The binder covers a surface of strands and loops, rich in aromatic side chains and edged by polar ones, on a nuclear transport factor 2 family protein from Streptomyces. All structures and binding outcomes described here are computed, so they are plausible estimates rather than measurements.

The target sequence, which may be one domain of the protein, is: MHTSPDESTREEVVSAYRAQLRAMTDGDTDALDALLDDGFTLTHITGYEQPKAEWLSQMRAGRFVYHGVAEKTVTVDVEGDTAHLVGRIVTDATVYGTHADWRLQLALTYTREGDTWTAVRSVATTW

The starting design is an 86-residue minibinder: EITIKLTKKEIKDLAKKGVKSENNVSVKKYGDAYILVYDDPDSDNFFLFVFDFDKKKYLAAFASSGGKVSVTYDKKKDIVTIKIKR

This is the structural model for those sequences.
């Protein structure tokens, strides 16, 4: 009746990922800021590598409004203090005034410092 | 494969007139950015691209379905090229 260390570690990374998704739907840029490394980047499907500060600023400006996120799949591979997570989502969002359901595959890299897993980058593709 | 080419002038004109291009692209202006939406006539899928001519880059891109997309900007000719492969 106990979780193996590897399973517990994977659950911690998935919990950080899901906290990020909740912060996005809450529009809670302070919570997002805490979950993301200071050097975090989001690479859009065009290849544009967006800095954390720009992404959060655009959320605060209403250019990205996430109304809901449906998690479709998630996989995680942990190697020491680094984790690689691939999540497929459908997000109900308004992007620069266009409202739709958007399909995103997020490839996230996490690093652990102490007891905390922090996202360092996210690379988005379509699925 | 779908290939769509639009000049900077065409993008600005489409945004001003509020009409779709011959290739089913609509354009809106949002602050300093231009939002290009391709509505696929053969499916319920569409793609959104946010472009900033001052930064010479795409600020955001989203898709309602899977597929492969590439977007390039020819700085010398001011041509945006969008390629979509299902």
């Amino acid at each position: 009746m106990h979780t193996s260390p590897d399973e517990s570690t994977r659950e911690e990374v998935v919990s950080a990922y899901r906290a990020q998704l909740r912060a996005m739907t809450d529009g809670d840029t302070d919570a997002l800021d805490a979950l993301l490394d200071d050097g975090f980047t989001l690479t859009h499907i065009t290849g544009y590598e967006q800095p954390k500060a720009e992404w959060l600023s655009q959320m605060r400006a209403g250019r990205f409004v996430y109304h809901g996120v449906a998690e479709k799949t998630v996989t995680v591979d942990v190697e020491g203090d680094t984790a690689h997570l691939v999540g497929r989502i459908v997000t109900d969002a308004t992007v620069y005034g266009t409202h739709a359901d958007w399909r995103l595959q997020l490839a996230l890299t996490y690093t652990r410092e102490g007891d905390t897993w922090t996202a360092v980058r996210s690379v988005a593709t379509t699925w | 494969e779908i290939t769509i080419k639009l000049t900077k002038k065409e993008i600005k004109d489409l945004a001003k007139k509020g009409v779709k291009s011959e290739n089913n692209v609509s354009v809106k202006k949002y602050g300093d950015a231009y939002i290009l939406v391709y509505d696929d006539p053969d499916s319920d899928n569409f793609f959104l691209f946010v472009f900033d001519f001052d930064k010479k880059k795409y600020l955001a891109a989203f898709a309602s379905s899977g597929g492969k997309v590439s977007v390039t900007y020819d700085k010398k000719k001011d041509i945006v090229t969008i390629k979509i492969k299902r």

Each candidate is made from the baseline, the best design so far, and compared with it. Edits always refer to the binder, and target residues are marked as such.

The first candidate, with A60Y, F62R, S64D and S65L, is far inferior by the score. In the baseline's fifth strand, A60 touches target F64, and F62 lies against target F64, V95, W102 and L104; both serines occupy the following loop. The candidate has no reliable pose, perhaps because arginine brings charge into a hydrophobic patch, although the edits cannot be separated.

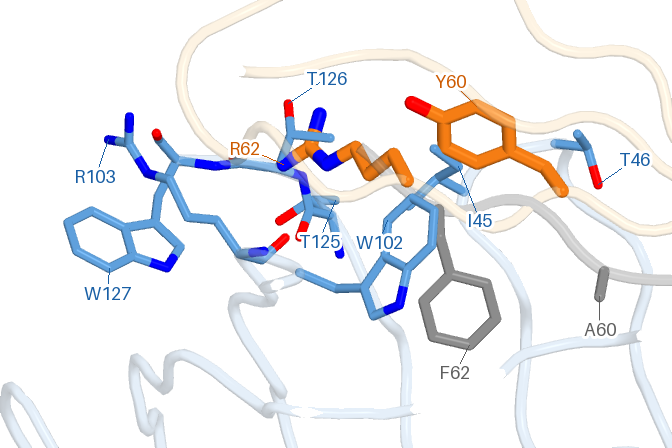
F62R and A60Y are overlaid on the baseline pose near target I45, T46 and W102, with old side chains gray, new ones orange and target residues blue. These views use one predicted model apiece and draw its polar contacts as dashes; a bond that most other predictions lack is treated as absent in the text.

Y30H alone makes predicted binding much weaker. The second-strand tyrosine rests against target R63 and Y96, whereas the histidine variant cannot be placed with confidence. A smaller, more polar ring probably covers these side chains less well.

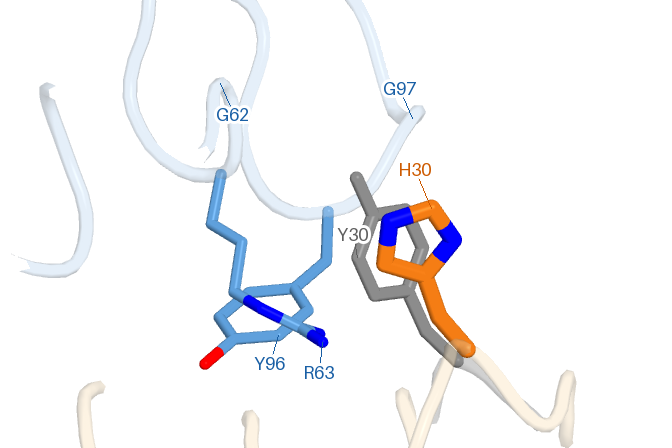
Y30H is shown with target G62, R63, Y96 and G97.

A61F with S65D is computed to be strongly unfavorable. A61 fits against target I45 and T46, and S65 against target R103. No dependable complex results: phenylalanine may crowd a site that accommodates a methyl group, outweighing any attraction between aspartate and arginine.

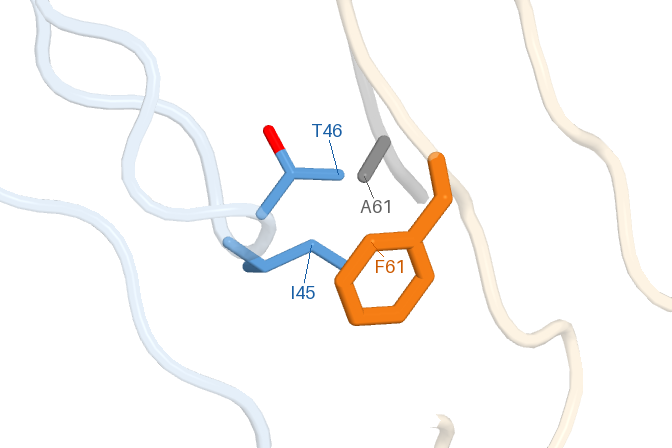
A61F appears beside target I45 and T46.

G66D and G67Q together come out behind in the prediction. These loop glycines make backbone hydrogen bonds to target W127 and T126, respectively, and the pose becomes uncertain without them. Adding two side chains may restrict the loop's shape.

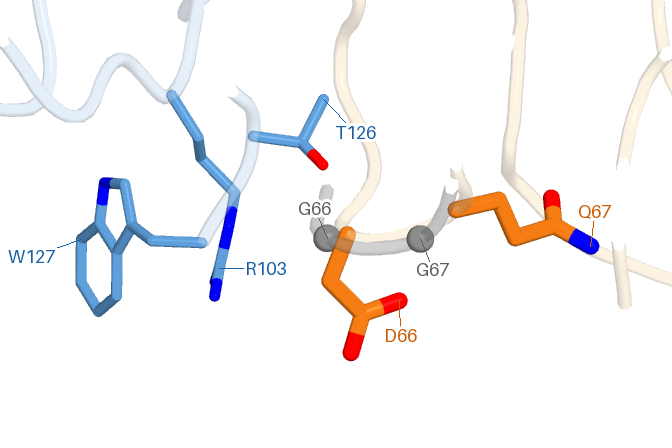
G66D and G67Q are drawn with target R103, T126 and W127.

The predicted effect of L48F, L59S, F62H and A63I is strongly negative. L48 and F62 originally share target W102, while the backbones of L59 and A63 hydrogen-bond to target H44 and R103. With no reliable new pose, disturbed packing cannot be distinguished from disturbed backbone pairing.

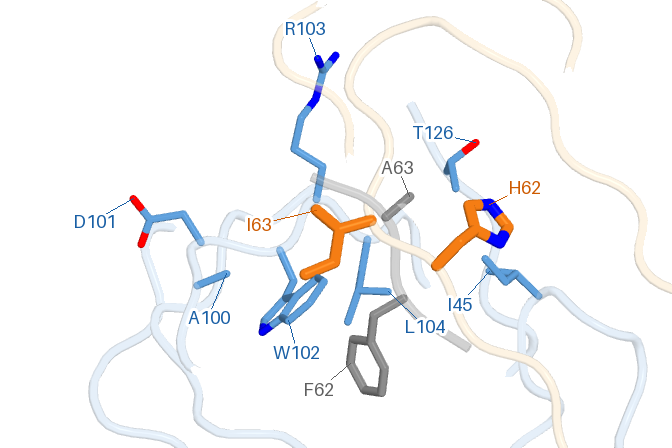
F62H and A63I are overlaid on the baseline pose near target W102, R103 and L104.

L59T with F62W falls far behind in the prediction, and its placement is unresolved. Tryptophan preserves aromatic character but may be too large for the phenylalanine's site. Branched threonine could also disturb the backbone bond to target H44.

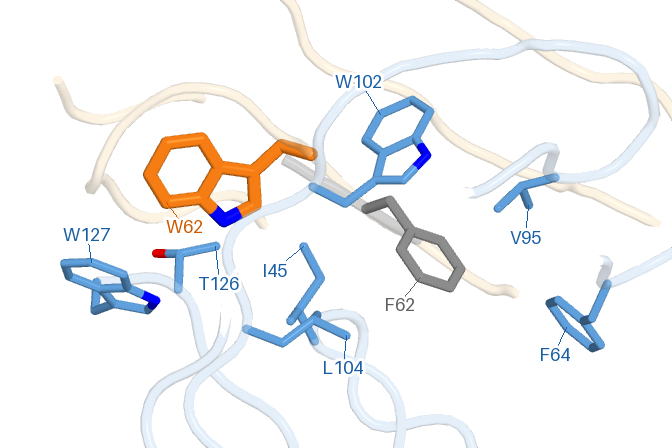
F62W is overlaid on the baseline pose among target F64, V95, W102 and L104.

With A33K, F49Q, V50E and A61K, predicted binding is much weaker. V50 originally contacts target Y96, and A61 target I45 and T46, while the other two only graze the surface. Three new charges at nonpolar positions plausibly explain why no clear pose emerges.

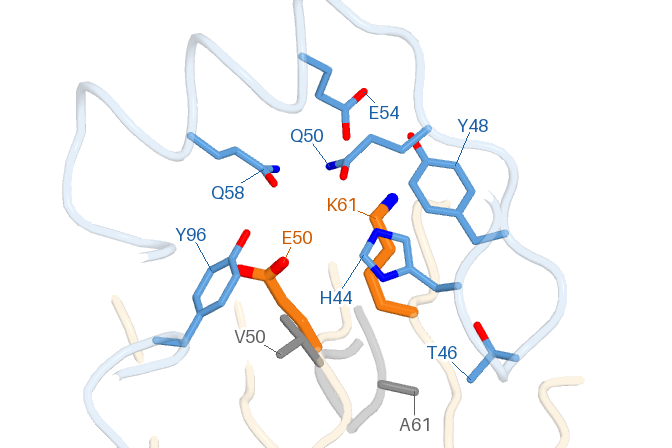
A61K and V50E are overlaid on the baseline pose near target H44, T46 and Y96.

F49W with S65A is inferior by the score. F49 only brushes target T46, and S65 leans on target R103. The new arrangement is uncertain, and these modest contacts do not reveal whether the larger ring or the lost hydroxyl matters.

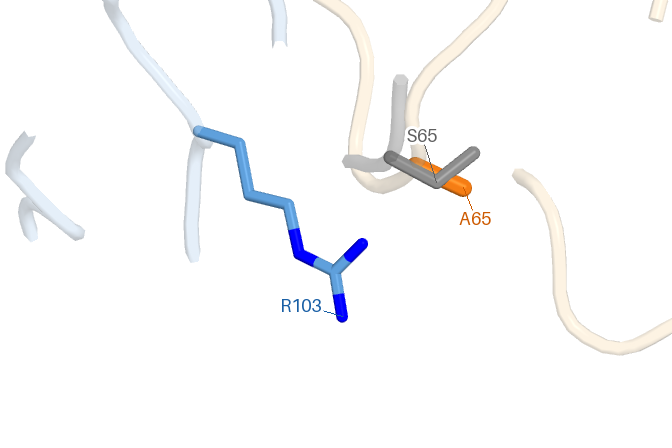
S65A is shown beside target R103.

A60S has a large negative predicted effect. The alanine methyl sits against target F64, and serine leaves the binder without a settled position. A likely cost is burying a hydroxyl with no hydrogen-bond partner in reach.

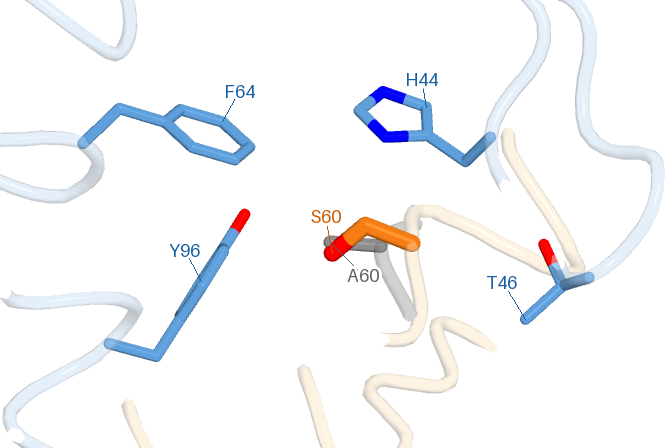
A60S appears with target H44, T46, F64 and Y96.

The candidate with A63V and S65M comes out behind in the prediction. In the baseline, A63 forms a hydrogen bond between its own backbone and that of target R103 and touches target T126, while S65 rests against target R103. The edited binder has no clear placement. Branched valine may crowd the backbone pairing, although the longer methionine could also be responsible.

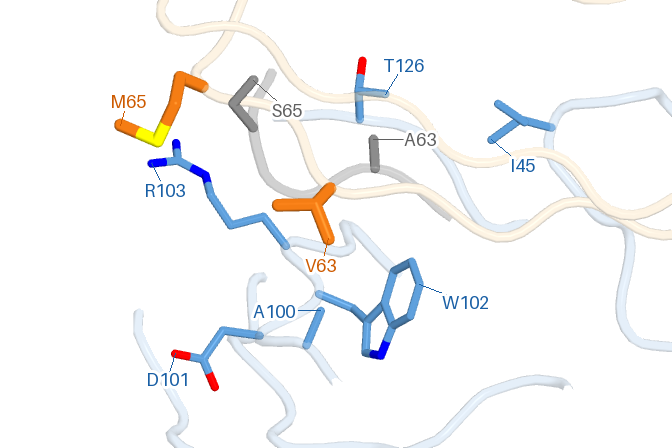
A63V and S65M are shown with target W102, R103 and T126.

V50D with K55E is computed to be highly unfavorable and yields no trustworthy pose. Loop residue K55 has no lasting target contact, so suspicion falls on the aspartate, which replaces valine's nonpolar contact with target Y96 by a charge, as V50E also does.

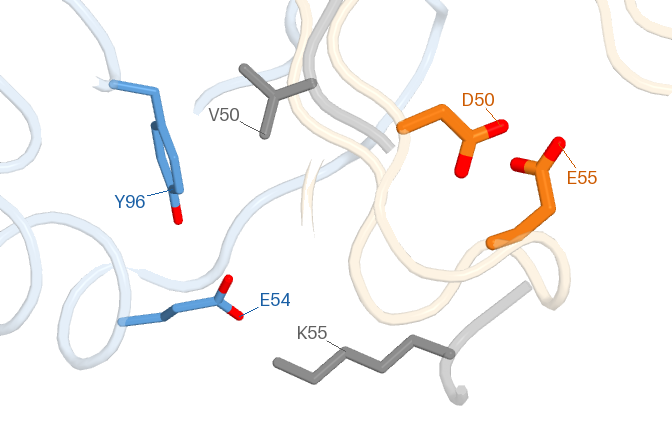
V50D and K55E are drawn with target E54 and Y96.

F62V on its own weakens predicted binding. Valine is hydrophobic but probably too short to span target F64, V95, W102 and L104 as phenylalanine does, and the complex becomes uncertain. Shape seems to matter here alongside hydrophobicity.

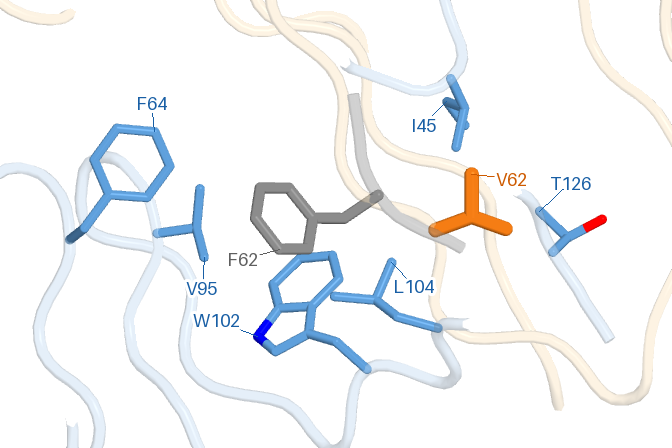
F62V is shown among target F64, V95, W102 and L104.

G31E comes out ahead in the prediction and enters the baseline. The loop glycine has no steady partner, whereas glutamate forms a salt bridge with target R63. This charge pairing appears to outweigh the loss of contact between binder S65 and target R103.

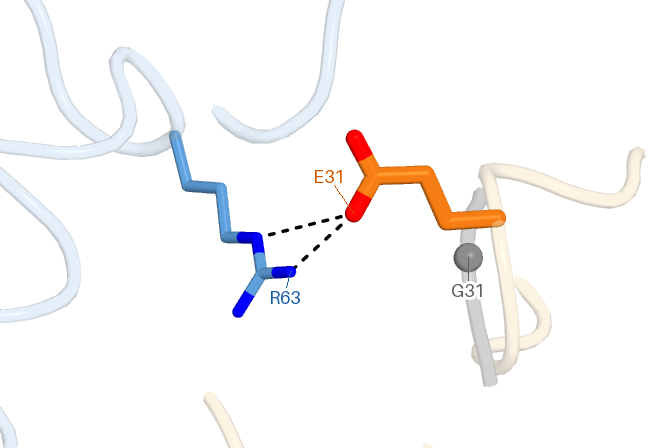
G31E appears beside target R63.

Y58T with A61G is superior by the score, and both edits are carried forward. Threonine keeps the tyrosine's contact with target T46. Glycine only skims target H44, I45 and T46, giving up alanine's packing and backbone hydrogen bond. Elsewhere, binder L48 gains target V95 and binder V69 loses target I45, suggesting that smaller side chains let the sheet settle differently.

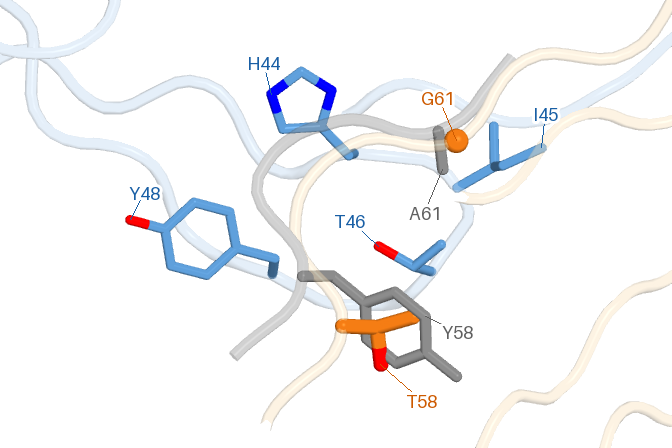
A61G and Y58T are drawn with target H44, I45, T46 and Y48.

L48V is computed to be unfavorable. The shorter fourth-strand side chain retains target T98 and W102 but no longer reaches target V95. Binder F46 gains contact with target T98, and binder T58 a hydrogen bond to target T46, yet these apparently cannot replace leucine's reach.

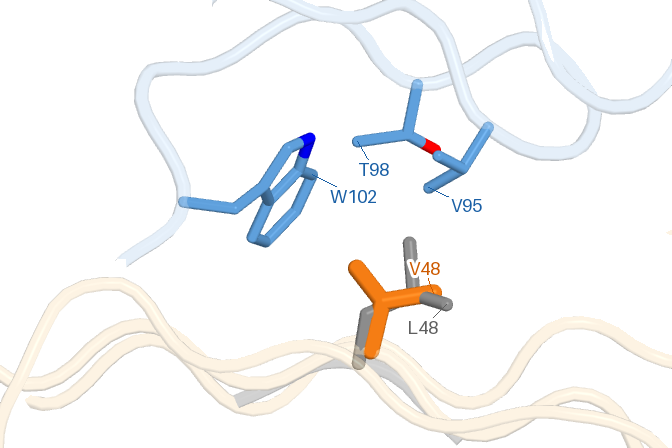
L48V is shown with target V95, T98 and W102.

For L48K with F49Y, predicted binding is far weaker. In the baseline, L48 meets target V95, T98 and W102, and F49 now rests on target T46. The candidate cannot be placed reliably, plausibly because lysine puts charge in a largely nonpolar site, though tyrosine may contribute.

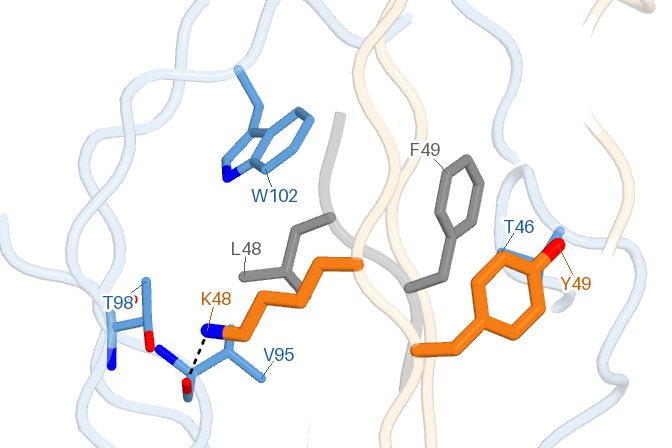
L48K and F49Y appear with target T46, V95, T98 and W102.

The predicted effect of L59K, A60Y, G66N and K75E is positive, and all four join the baseline. K59 keeps leucine's backbone bond to target T46 and contact with target Y48, adding a salt bridge to target E54. Where alanine touches only target H44 and F64, Y60 also reaches target Y48, Q50 and Y96 and hydrogen-bonds to target Q50, E54 and Q58. N66 lies against target W127 in place of glycine's backbone bond, and position 75 still has no steady partner.

The gains at 59 and 60 probably outweigh two lost contacts, binder T58 with target T46 and binder F62 with target L104, although no edit is isolated. A60Y also occurs in the first candidate, so a poor combination need not rule out each of its members.

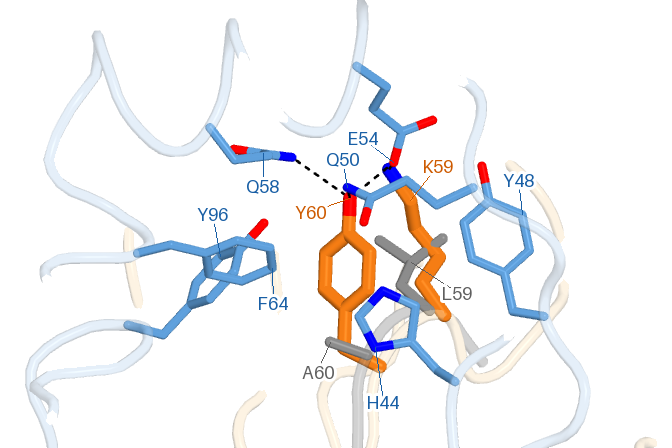
A60Y and L59K are drawn with target H44, Y48, Q50, E54, Q58, F64 and Y96.

F51K with Y60A is far inferior by the score. Restoring alanine removes the tyrosine's ring and hydrogen-bonding hydroxyl, and no convincing pose remains. Earlier baselines tolerate alanine, however, so F51K may share the blame: F51 has no steady target contact but could support the binder's fold.

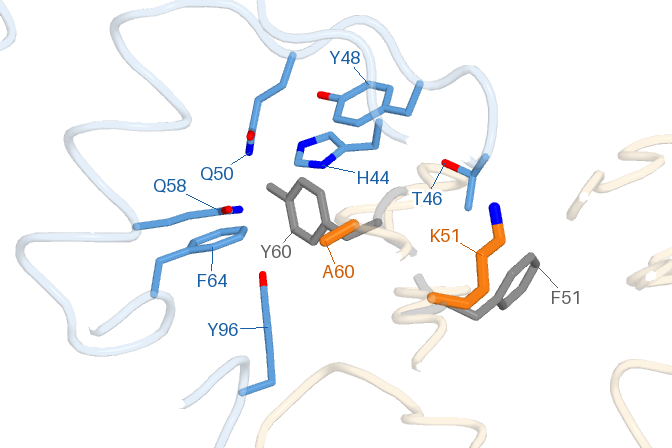
Y60A and F51K are shown with target H44, Y48, Q50, Q58 and F64.

E31F with F47D comes out far behind in the prediction, leaving the placement uncertain. Phenylalanine cannot keep glutamate's salt bridge to target R63. F47 makes no regular target contact, so an aspartate in this strand may instead destabilize the binder itself.

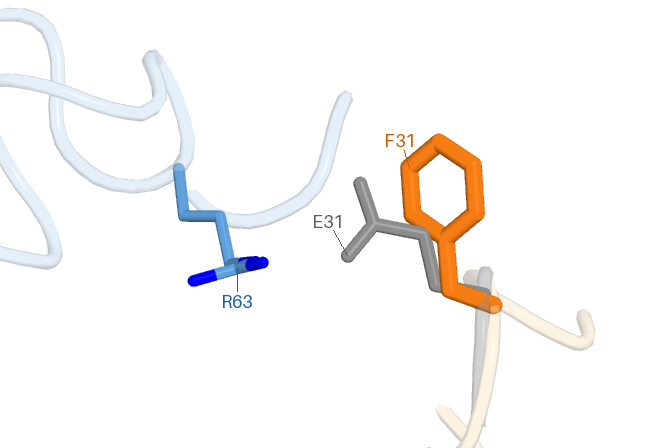
E31F is overlaid on the baseline pose beside target R63.

The best design overall carries G31E, Y58T, L59K, A60Y, A61G, G66N and K75E. Its interface is modelled with confidence, and its predicted binding is far stronger than that of the start.

Its sequence is: EITIKLTKKEIKDLAKKGVKSENNVSVKKYEDAYILVYDDPDSDNFFLFVFDFDKKKTKYGFASSNGKVSVTYDEKKDIVTIKIKR

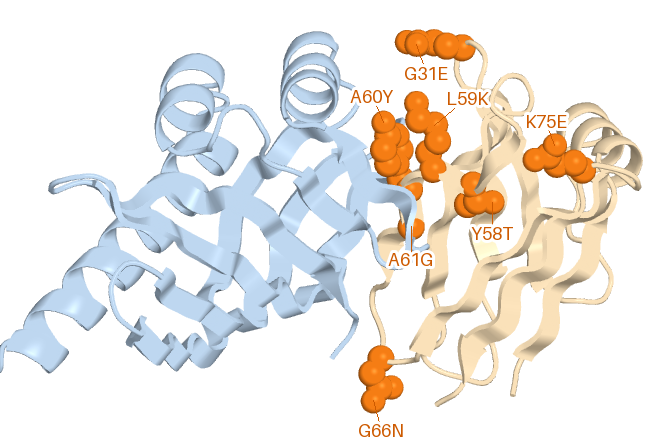
The whole final complex shows the target in pale blue and the binder in pale orange, with side chains that differ from the start as orange spheres.

Against this target, the predictions favor a closely fitted hydrophobic sheet. Phenylalanine at binder position 62 and leucine at 48 together cover target F64, V95, T98 and W102, while tyrosine at 30 and nonpolar residues at 33, 35 and 50 surround target Y96. Backbone hydrogen bonds from binder positions 59, 63 and 67 reach target T46, R103 and T126. Around this core, the predictions favor polar groups with specific partners: glutamate at 31 for target R63 and, on the evidence of combined edits, lysine at 59 for target E54 and tyrosine at 60 for target Q50, E54 and Q58, with a very small residue at 61.

The predictions disfavor valine at 48 or 62, histidine at 30 and serine at 60. Less directly, combined edits argue against bulk at 61, charge at 48, 50 or 62, and charged replacements for the phenylalanines at 47 and 51.